Substitutions in a nanobody against a bacterial response regulator domain

The target was a bacterial protein containing a response regulatory domain. The site was a largely helical surface with a loop alongside, where hydrophobic side chains lay next to acidic ones.

The target sequence: MPRVLIVDDNLMNLELVSFLLEADGIEVVSVPDAHSALRDIRSFQPELILMDIQLPDIDGLTLTRQLKADPSTRHMAVVAFTAYAMKGDEARMLEAGCDGYIAKPIEIGSFTKTIRNHLAKNRSHT

The starting nanobody: EVQLVESGGGLVQAGGSLRLSCVASGIDISTHVMAWYRQPPGNERDWVATILGDYTRYADSVKGRFTVSRDNAKNTLYLQMNSLEPEDTATYYCWDYNTKIWGQGTLVTVSS

Modelled complex:
Amino acid sequence: MPRVLIVDDNLMNLELVSFLLEADGIEVVSVPDAHSALRDIRSFQPELILMDIQLPDIDGLTLTRQLKADPSTRHMAVVAFTAYAMKGDEARMLEAGCDGYIAKPIEIGSFTKTIRNHLAKNRSHT
Amino acid sequence: EVQLVESGGGLVQAGGSLRLSCVASGIDISTHVMAWYRQPPGNERDWVATILGDYTRYADSVKGRFTVSRDNAKNTLYLQMNSLEPEDTATYYCWDYNTKIWGQGTLVTVSS
Repeated sequence: MPRVLIVDDNLMNLELVSFLLEADGIEVVSVPDAHSALRDIRSFQPELILMDIQLPDIDGLTLTRQLKADPSTRHMAVVAFTAYAMKGDEARMLEAGCDGYIAKPIEIGSFTKTIRNHLAKNRSHT
Repeated sequence: EVQLVESGGGLVQAGGSLRLSCVASGIDISTHVMAWYRQPPGNERDWVATILGDYTRYADSVKGRFTVSRDNAKNTLYLQMNSLEPEDTATYYCWDYNTKIWGQGTLVTVSS
């Protein structure tokens, strides 16, 4: 069963994503901030992290850089989860090490397929 | 125009039951991710339950006491609330994740 961790400080986003992924047979842990994410990444060992870029404690790009620098977590896919739509935002996400991005608000009809595509891509590159 | 209209709220003694209804128009609830939220007096809105098809999820605080369901023929979402406690006092809202529309809310008051 794939393991996905979502980091987002918006309760409605956390509940919707958790609901959609669990309904599709994906194991999900949801956390509201970067400090909780760092703790739960170690215990849960997610294959993919859905990372809100604008978190209350540490920005999500900074957290992404930390995860990609650490040999114990660099294999985990990090997909940015963001309202960012500007061209420069994509370049910043790539520079930080993000493996992709998903724009907010999510498209409910395609969201789970998008996540499974990223999971498949990550497995082929490891 | 999408509208969600809740009803069924009221005053009930602790230990009692209520069934809330949310009648939808402008959408087909059978294909939408629908939810109940509640807002206790002076507090933020809290998630209660979510349904899509036969799949449901519940907040820990209501598991085993509340049941979300729907009647697709009536385009109506329900929340059956049993073993009510004073902490369940709130305005209850119907929410459609697909259209991002709230209902107007229905007040539930649970007296001790």

Numbering is sequential along each chain and follows no antibody scheme. All structures were predicted, and every binding outcome was computed from them rather than measured.

At the start, the target's Phe19 was surrounded by the binder's Val33 from CDR1 and Thr50, Leu52, Tyr55 and Arg57 from CDR2. The target's Met12 met Trp95 and Tyr97 from CDR3, along with framework residues Tyr37 and Trp102. Each trial made one substitution in the template, meaning the best design up to that point.

The first trial was L52Q, in CDR2, where the leucine packed against the target's Phe19. The variant's predicted affinity for the target increased, and it became the template. Gln52 still lay against Phe19, so that contact alone did not explain the gain. A flexible side chain with no branch until its tip may have fitted more easily beside the ring.

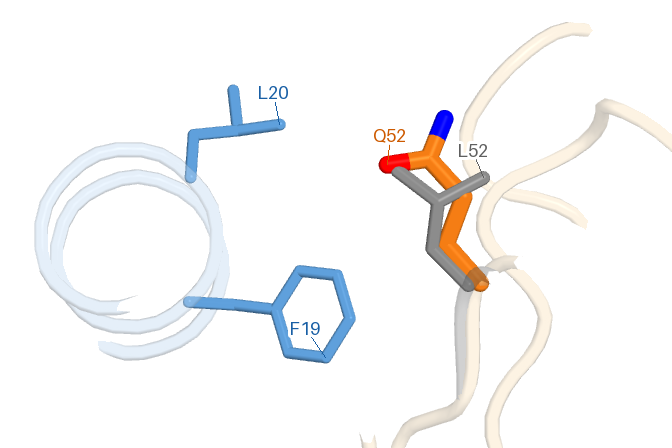
L52Q near the target's Phe19 and Leu20, with the old side chain in gray, the new one in orange and target residues in blue. The close-ups each come from a single predicted structure, whose polar contacts are dashed; only those that persist from model to model count as bonds in the text.

Next came V33M, in CDR1, where the valine touched both Phe19 and Ile108 of the target. Relative to the template, predicted affinity was sharply lowered. No reliable bound arrangement emerged. Methionine is hydrophobic too, but longer, and probably overfilled a space suited to compact valine.

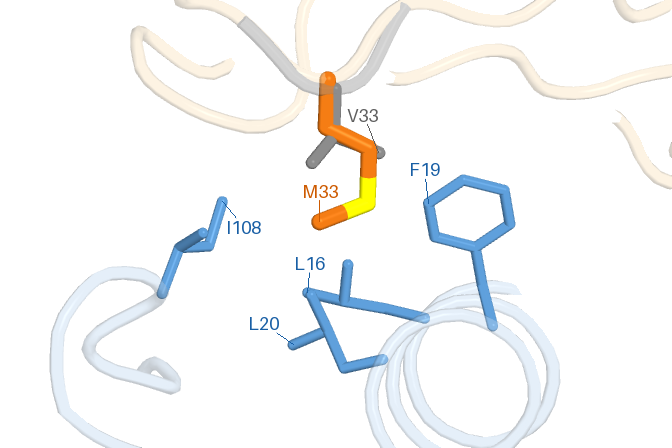
V33M, overlaid on the template's pose, with the target's Leu16, Phe19, Leu20 and Ile108.

Y55T replaced a CDR2 tyrosine that rested on the target's Phe19, Glu22 and Ala23. Predicted binding stayed about where it was, and the template was kept. Thr55 reached only Phe19, and a hydrogen bond from the binder's Thr50 to the target's Glu15, present in the template, disappeared. Apparently neither that bond nor the tyrosine's wider reach was essential.

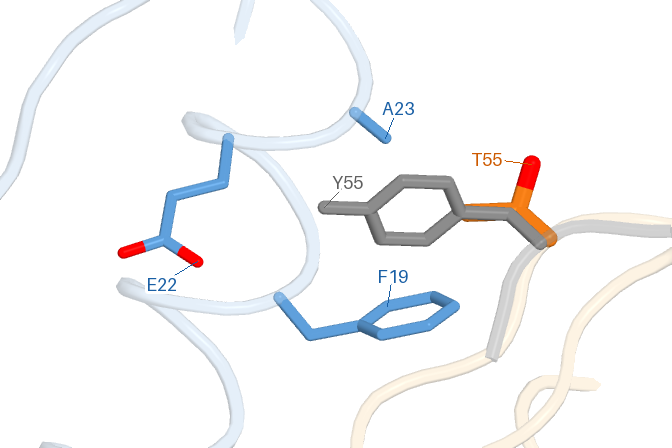
Y55T beside the target's Phe19, Glu22 and Ala23.

Y55G removed that side chain altogether from its place against Phe19, Glu22 and Ala23. The variant's predicted affinity decreased. Gly55 only grazed Phe19, and the Thr50 hydrogen bond was again absent. Since the threonine variant had lost that bond without penalty, the likelier causes were the missing packing on Phe19 or a looser loop backbone.

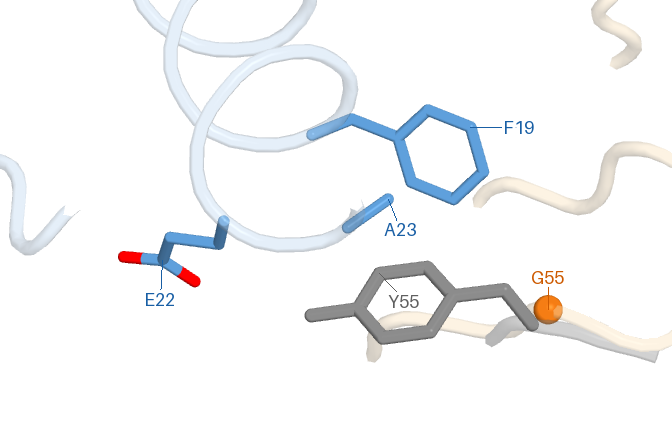
Y55G with the target's Phe19, Glu22 and Ala23.

Y97L changed a CDR3 tyrosine that packed against the target's Met12 and Leu16. Compared with the template, the modelled affinity was much lower. The complex could not be predicted with confidence. Leucine is a natural partner for such nonpolar residues, so hydrophobicity alone seemed insufficient here.

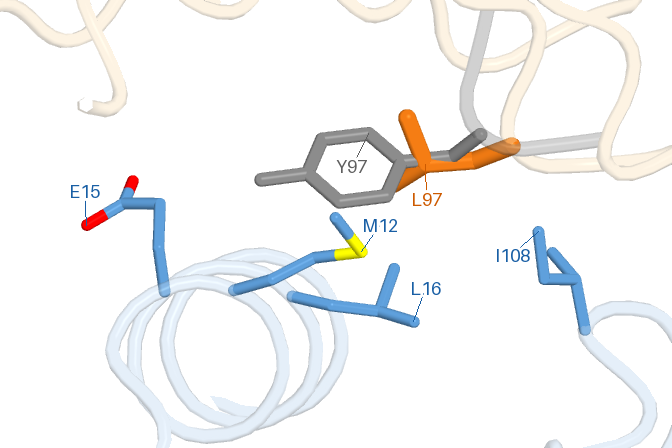
Y97L among the target's Met12, Glu15, Leu16 and Ile108.

Y97M put methionine in place of the same tyrosine, over Met12 and Leu16. Predicted binding went down steeply, and the nanobody's placement was uncertain. Methionine offers length and flexibility, but perhaps could not stand in for a broad, rigid aromatic face.

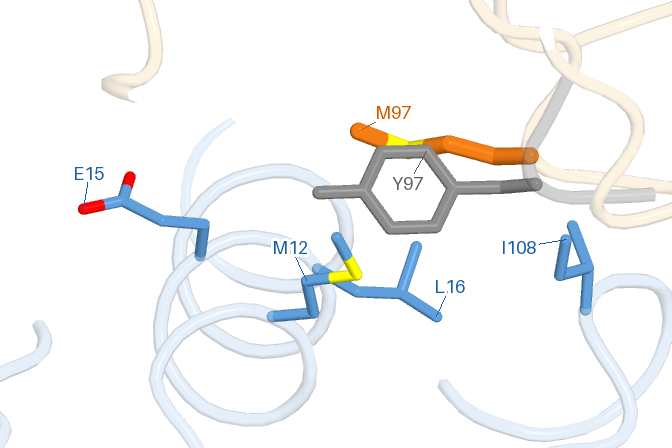
Y97M near the target's Met12, Glu15, Leu16 and Ile108.

R57L altered a CDR2 arginine that formed salt bridges with the target's Glu15 and Glu22 while lying against Ser18 and Phe19. The variant's expected affinity decreased greatly, with no dependable model of the complex. Leucine cannot pair with a carboxylate, so the substitution probably left the glutamates without their positive partner.

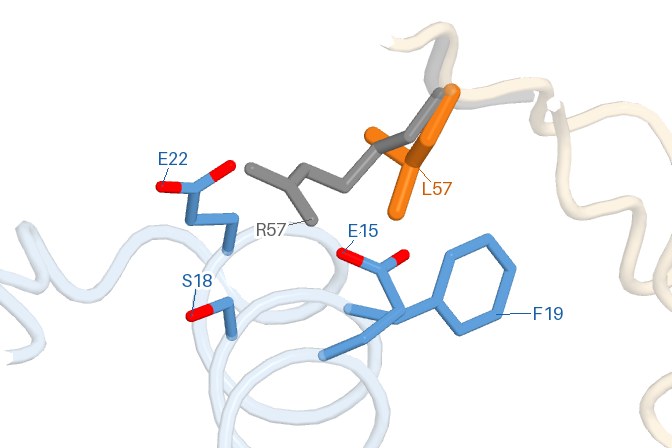
R57L, superposed on the template's pose, with the target's Glu15, Ser18, Phe19 and Glu22.

Y97V returned to the CDR3 tyrosine covering Met12 and Leu16. Against the template, predicted affinity was far lower, and the binding geometry was unresolved. Valine is short and branches close to the backbone, so it probably could not span the surface that the ring had covered.

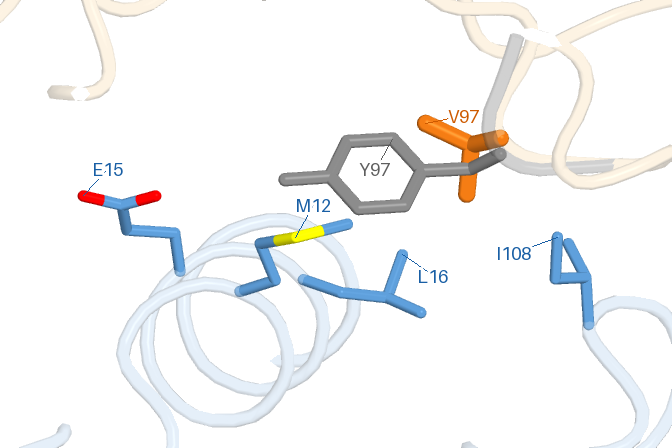
Y97V with the target's Met12, Glu15, Leu16 and Ile108.

R57Y exchanged the arginine bridging Glu15 and Glu22 for tyrosine. Modelled binding went down heavily, and no trustworthy pose was found. Tyrosine can pack and donate a hydrogen bond, but it is neutral. Together with the leucine result, this suggested that the acidic patch called for arginine's charge and reach.

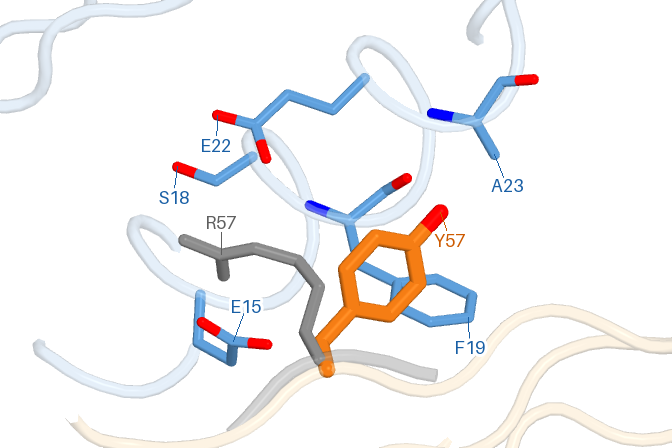
R57Y, placed on the template's pose, with the target's Glu15, Ser18, Phe19, Glu22 and Ala23.

Y97H set a different ring where the tyrosine met Met12 and Leu16. The variant's predicted affinity decreased markedly, and its docking was uncertain. Histidine is aromatic, but smaller and more polar. All the replacements at this position were consistent with a need for tyrosine's large ring, though a role for its hydroxyl could not be excluded.

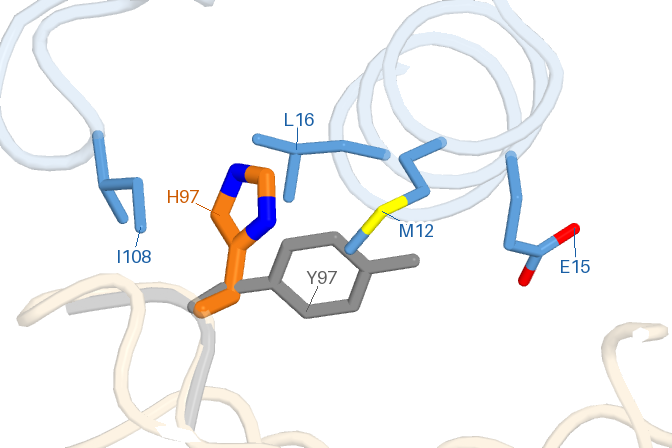
Y97H, overlaid on the template's pose, with the target's Met12, Glu15, Leu16 and Ile108.

Y55E introduced glutamate where the CDR2 tyrosine touched Phe19, Glu22 and Ala23. Relative to the template, computed affinity was greatly lowered, and no convincing complex formed. The new negative charge would have been close to the target's Glu22, making repulsion a plausible reason why it fared worse than neutral threonine or glycine.

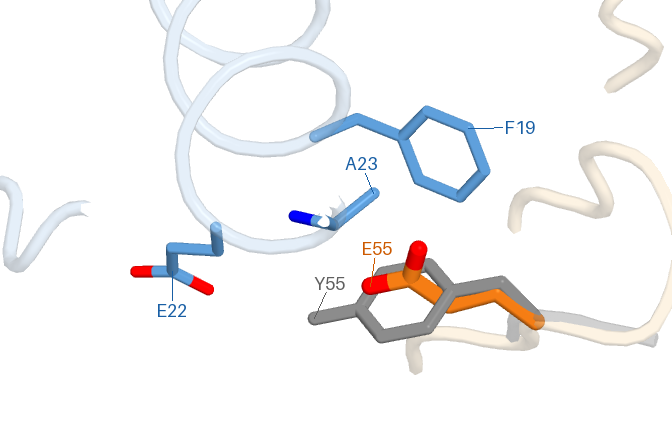
Y55E, superposed on the template's pose, with the target's Phe19, Glu22 and Ala23.

N98W changed a CDR3 asparagine that lay against Ile108 in the target's loop. Predicted binding fell a long way, and the nanobody had no well-defined position. A hydrophobic neighbor does not guarantee room for a large hydrophobic partner: the indole may have crowded Ile108 or distorted CDR3.

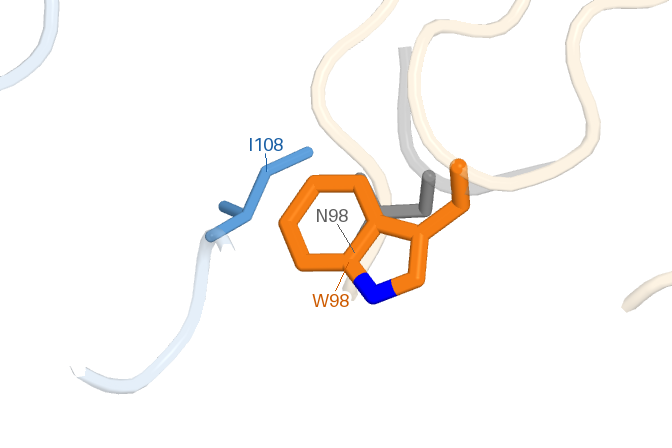
N98W beside the target's Ile108.

W95N replaced a CDR3 tryptophan that packed against the target's Met12. The variant's predicted affinity dropped substantially. Asn95 made only glancing contact with the methionine. Aromatic rings pack well against methionine's sulfur and methyl group, and a small amide probably left that surface poorly covered.

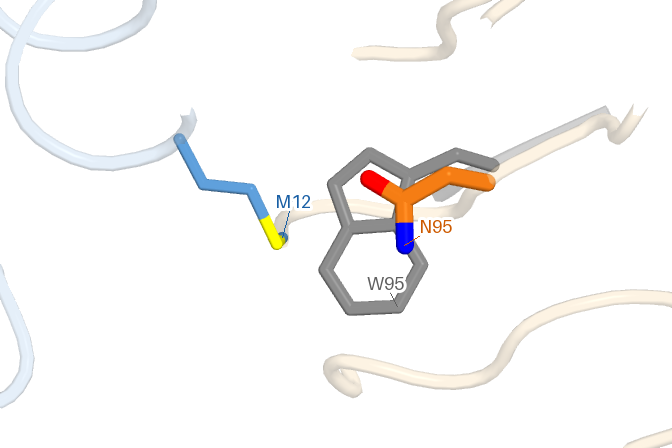
W95N beside the target's Met12.

Q52F replaced the glutamine carried forward from the first trial, which rested on the target's Phe19. Compared with the template, expected affinity was much reduced. Phe52 still touched Phe19, while the binder's Thr50 lost its hydrogen bond to Glu15. That loss had been tolerated before, so the contacts offered no full explanation. A rigid ring may have sat awkwardly in this space.

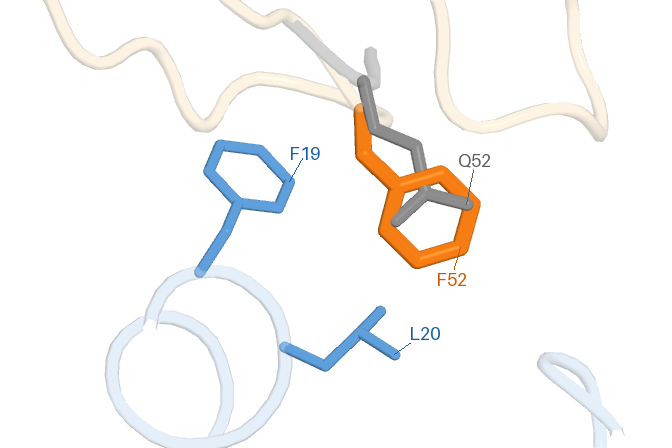
Q52F near the target's Phe19 and Leu20.

Q52M swapped the same glutamine, against Phe19, for methionine. Predicted binding stayed roughly level, and the template retained Gln52. Met52 reached Leu20 as well as Phe19, but the binder lost Val33's contact with Ile108, and both Thr50's hydrogen bond and Arg57's salt bridge to Glu15. Gains and losses may have cancelled. Since methionine matched glutamine, a slender, flexible shape seemed to matter more than polarity.

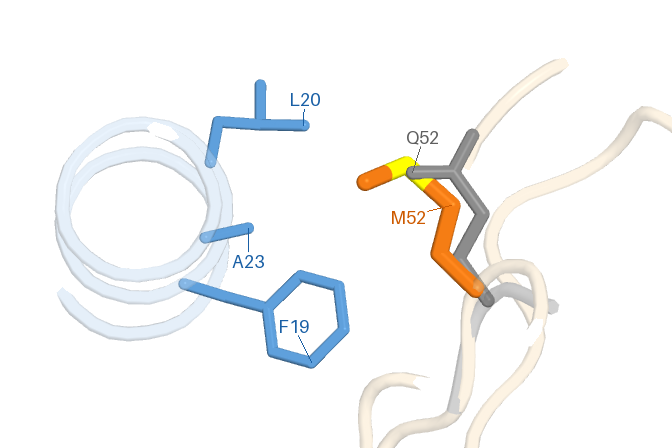
Q52M with the target's Phe19, Leu20 and Ala23.

T50Y changed the CDR2 threonine that hydrogen-bonded to the target's Glu15 and packed on Phe19. The variant's modelled affinity decreased sharply, and no credible pose emerged. Other variants had done without the hydrogen bond, so the more likely problem was tyrosine's bulk in a confined spot.

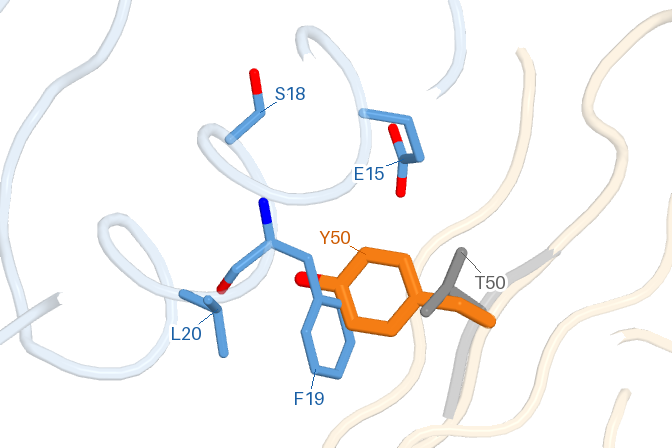
T50Y, placed on the template's pose, with the target's Glu15, Ser18, Phe19 and Leu20.

Y55H put histidine where the CDR2 tyrosine lay on Phe19, Glu22 and Ala23. Relative to the template, predicted affinity was raised, and this variant, carrying L52Q as well, became the new template. His55 kept the contacts with Phe19 and Ala23 but left Glu22, against which the binder's Arg57 now packed in addition to its salt bridge. The smaller ring may have preserved useful packing while making room for the arginine.

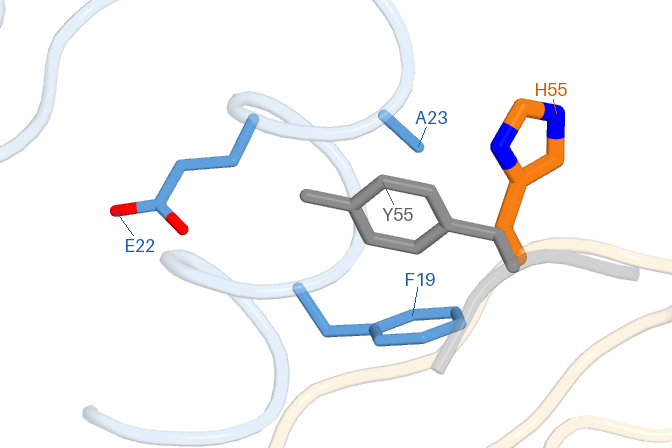
Y55H beside the target's Phe19, Glu22 and Ala23.

R57Y was then tried on this template, where the arginine paired with Glu15 and Glu22 and packed against Ser18, Phe19 and Glu22. Predicted binding went down drastically, leaving the arrangement of the complex in doubt. Having histidine nearby evidently did not make up for the missing arginine and its charge.

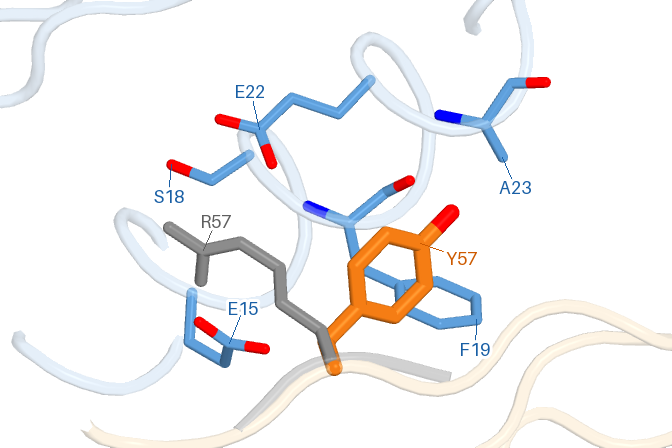
R57Y, overlaid on the template's pose, with the target's Glu15, Ser18, Phe19, Glu22 and Ala23.

The best design overall carried L52Q and Y55H, both in CDR2. Its predicted binding was far better than that of the starting nanobody, and its interface was modelled with confidence.

The final sequence: EVQLVESGGGLVQAGGSLRLSCVASGIDISTHVMAWYRQPPGNERDWVATIQGDHTRYADSVKGRFTVSRDNAKNTLYLQMNSLEPEDTATYYCWDYNTKIWGQGTLVTVSS

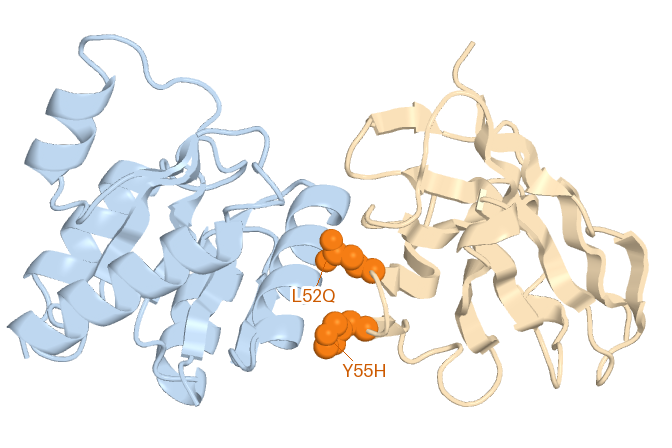
The whole final complex, with the target in pale blue, the binder in pale orange and the side chains that differ from the start as orange spheres.

For this target, the predictions favored large aromatics over its Met12 and Leu16, supplied by the binder's Trp95 and Tyr97, and a long, positive side chain facing its Glu15 and Glu22, supplied by Arg57. Around the target's Phe19, they favored a close fit: compact Val33 and Thr50, a slender glutamine or methionine at binder position 52, and histidine at 55, where tyrosine and threonine were next best. Beside the target's Ile108, the small Asn98 was preferred to tryptophan. The changes to avoid, by these predictions, were extra bulk at binder positions 33, 50 and 98, phenylalanine at 52, glycine or a negative charge at 55, loss of the charge at 57, and smaller side chains at 95 and 97.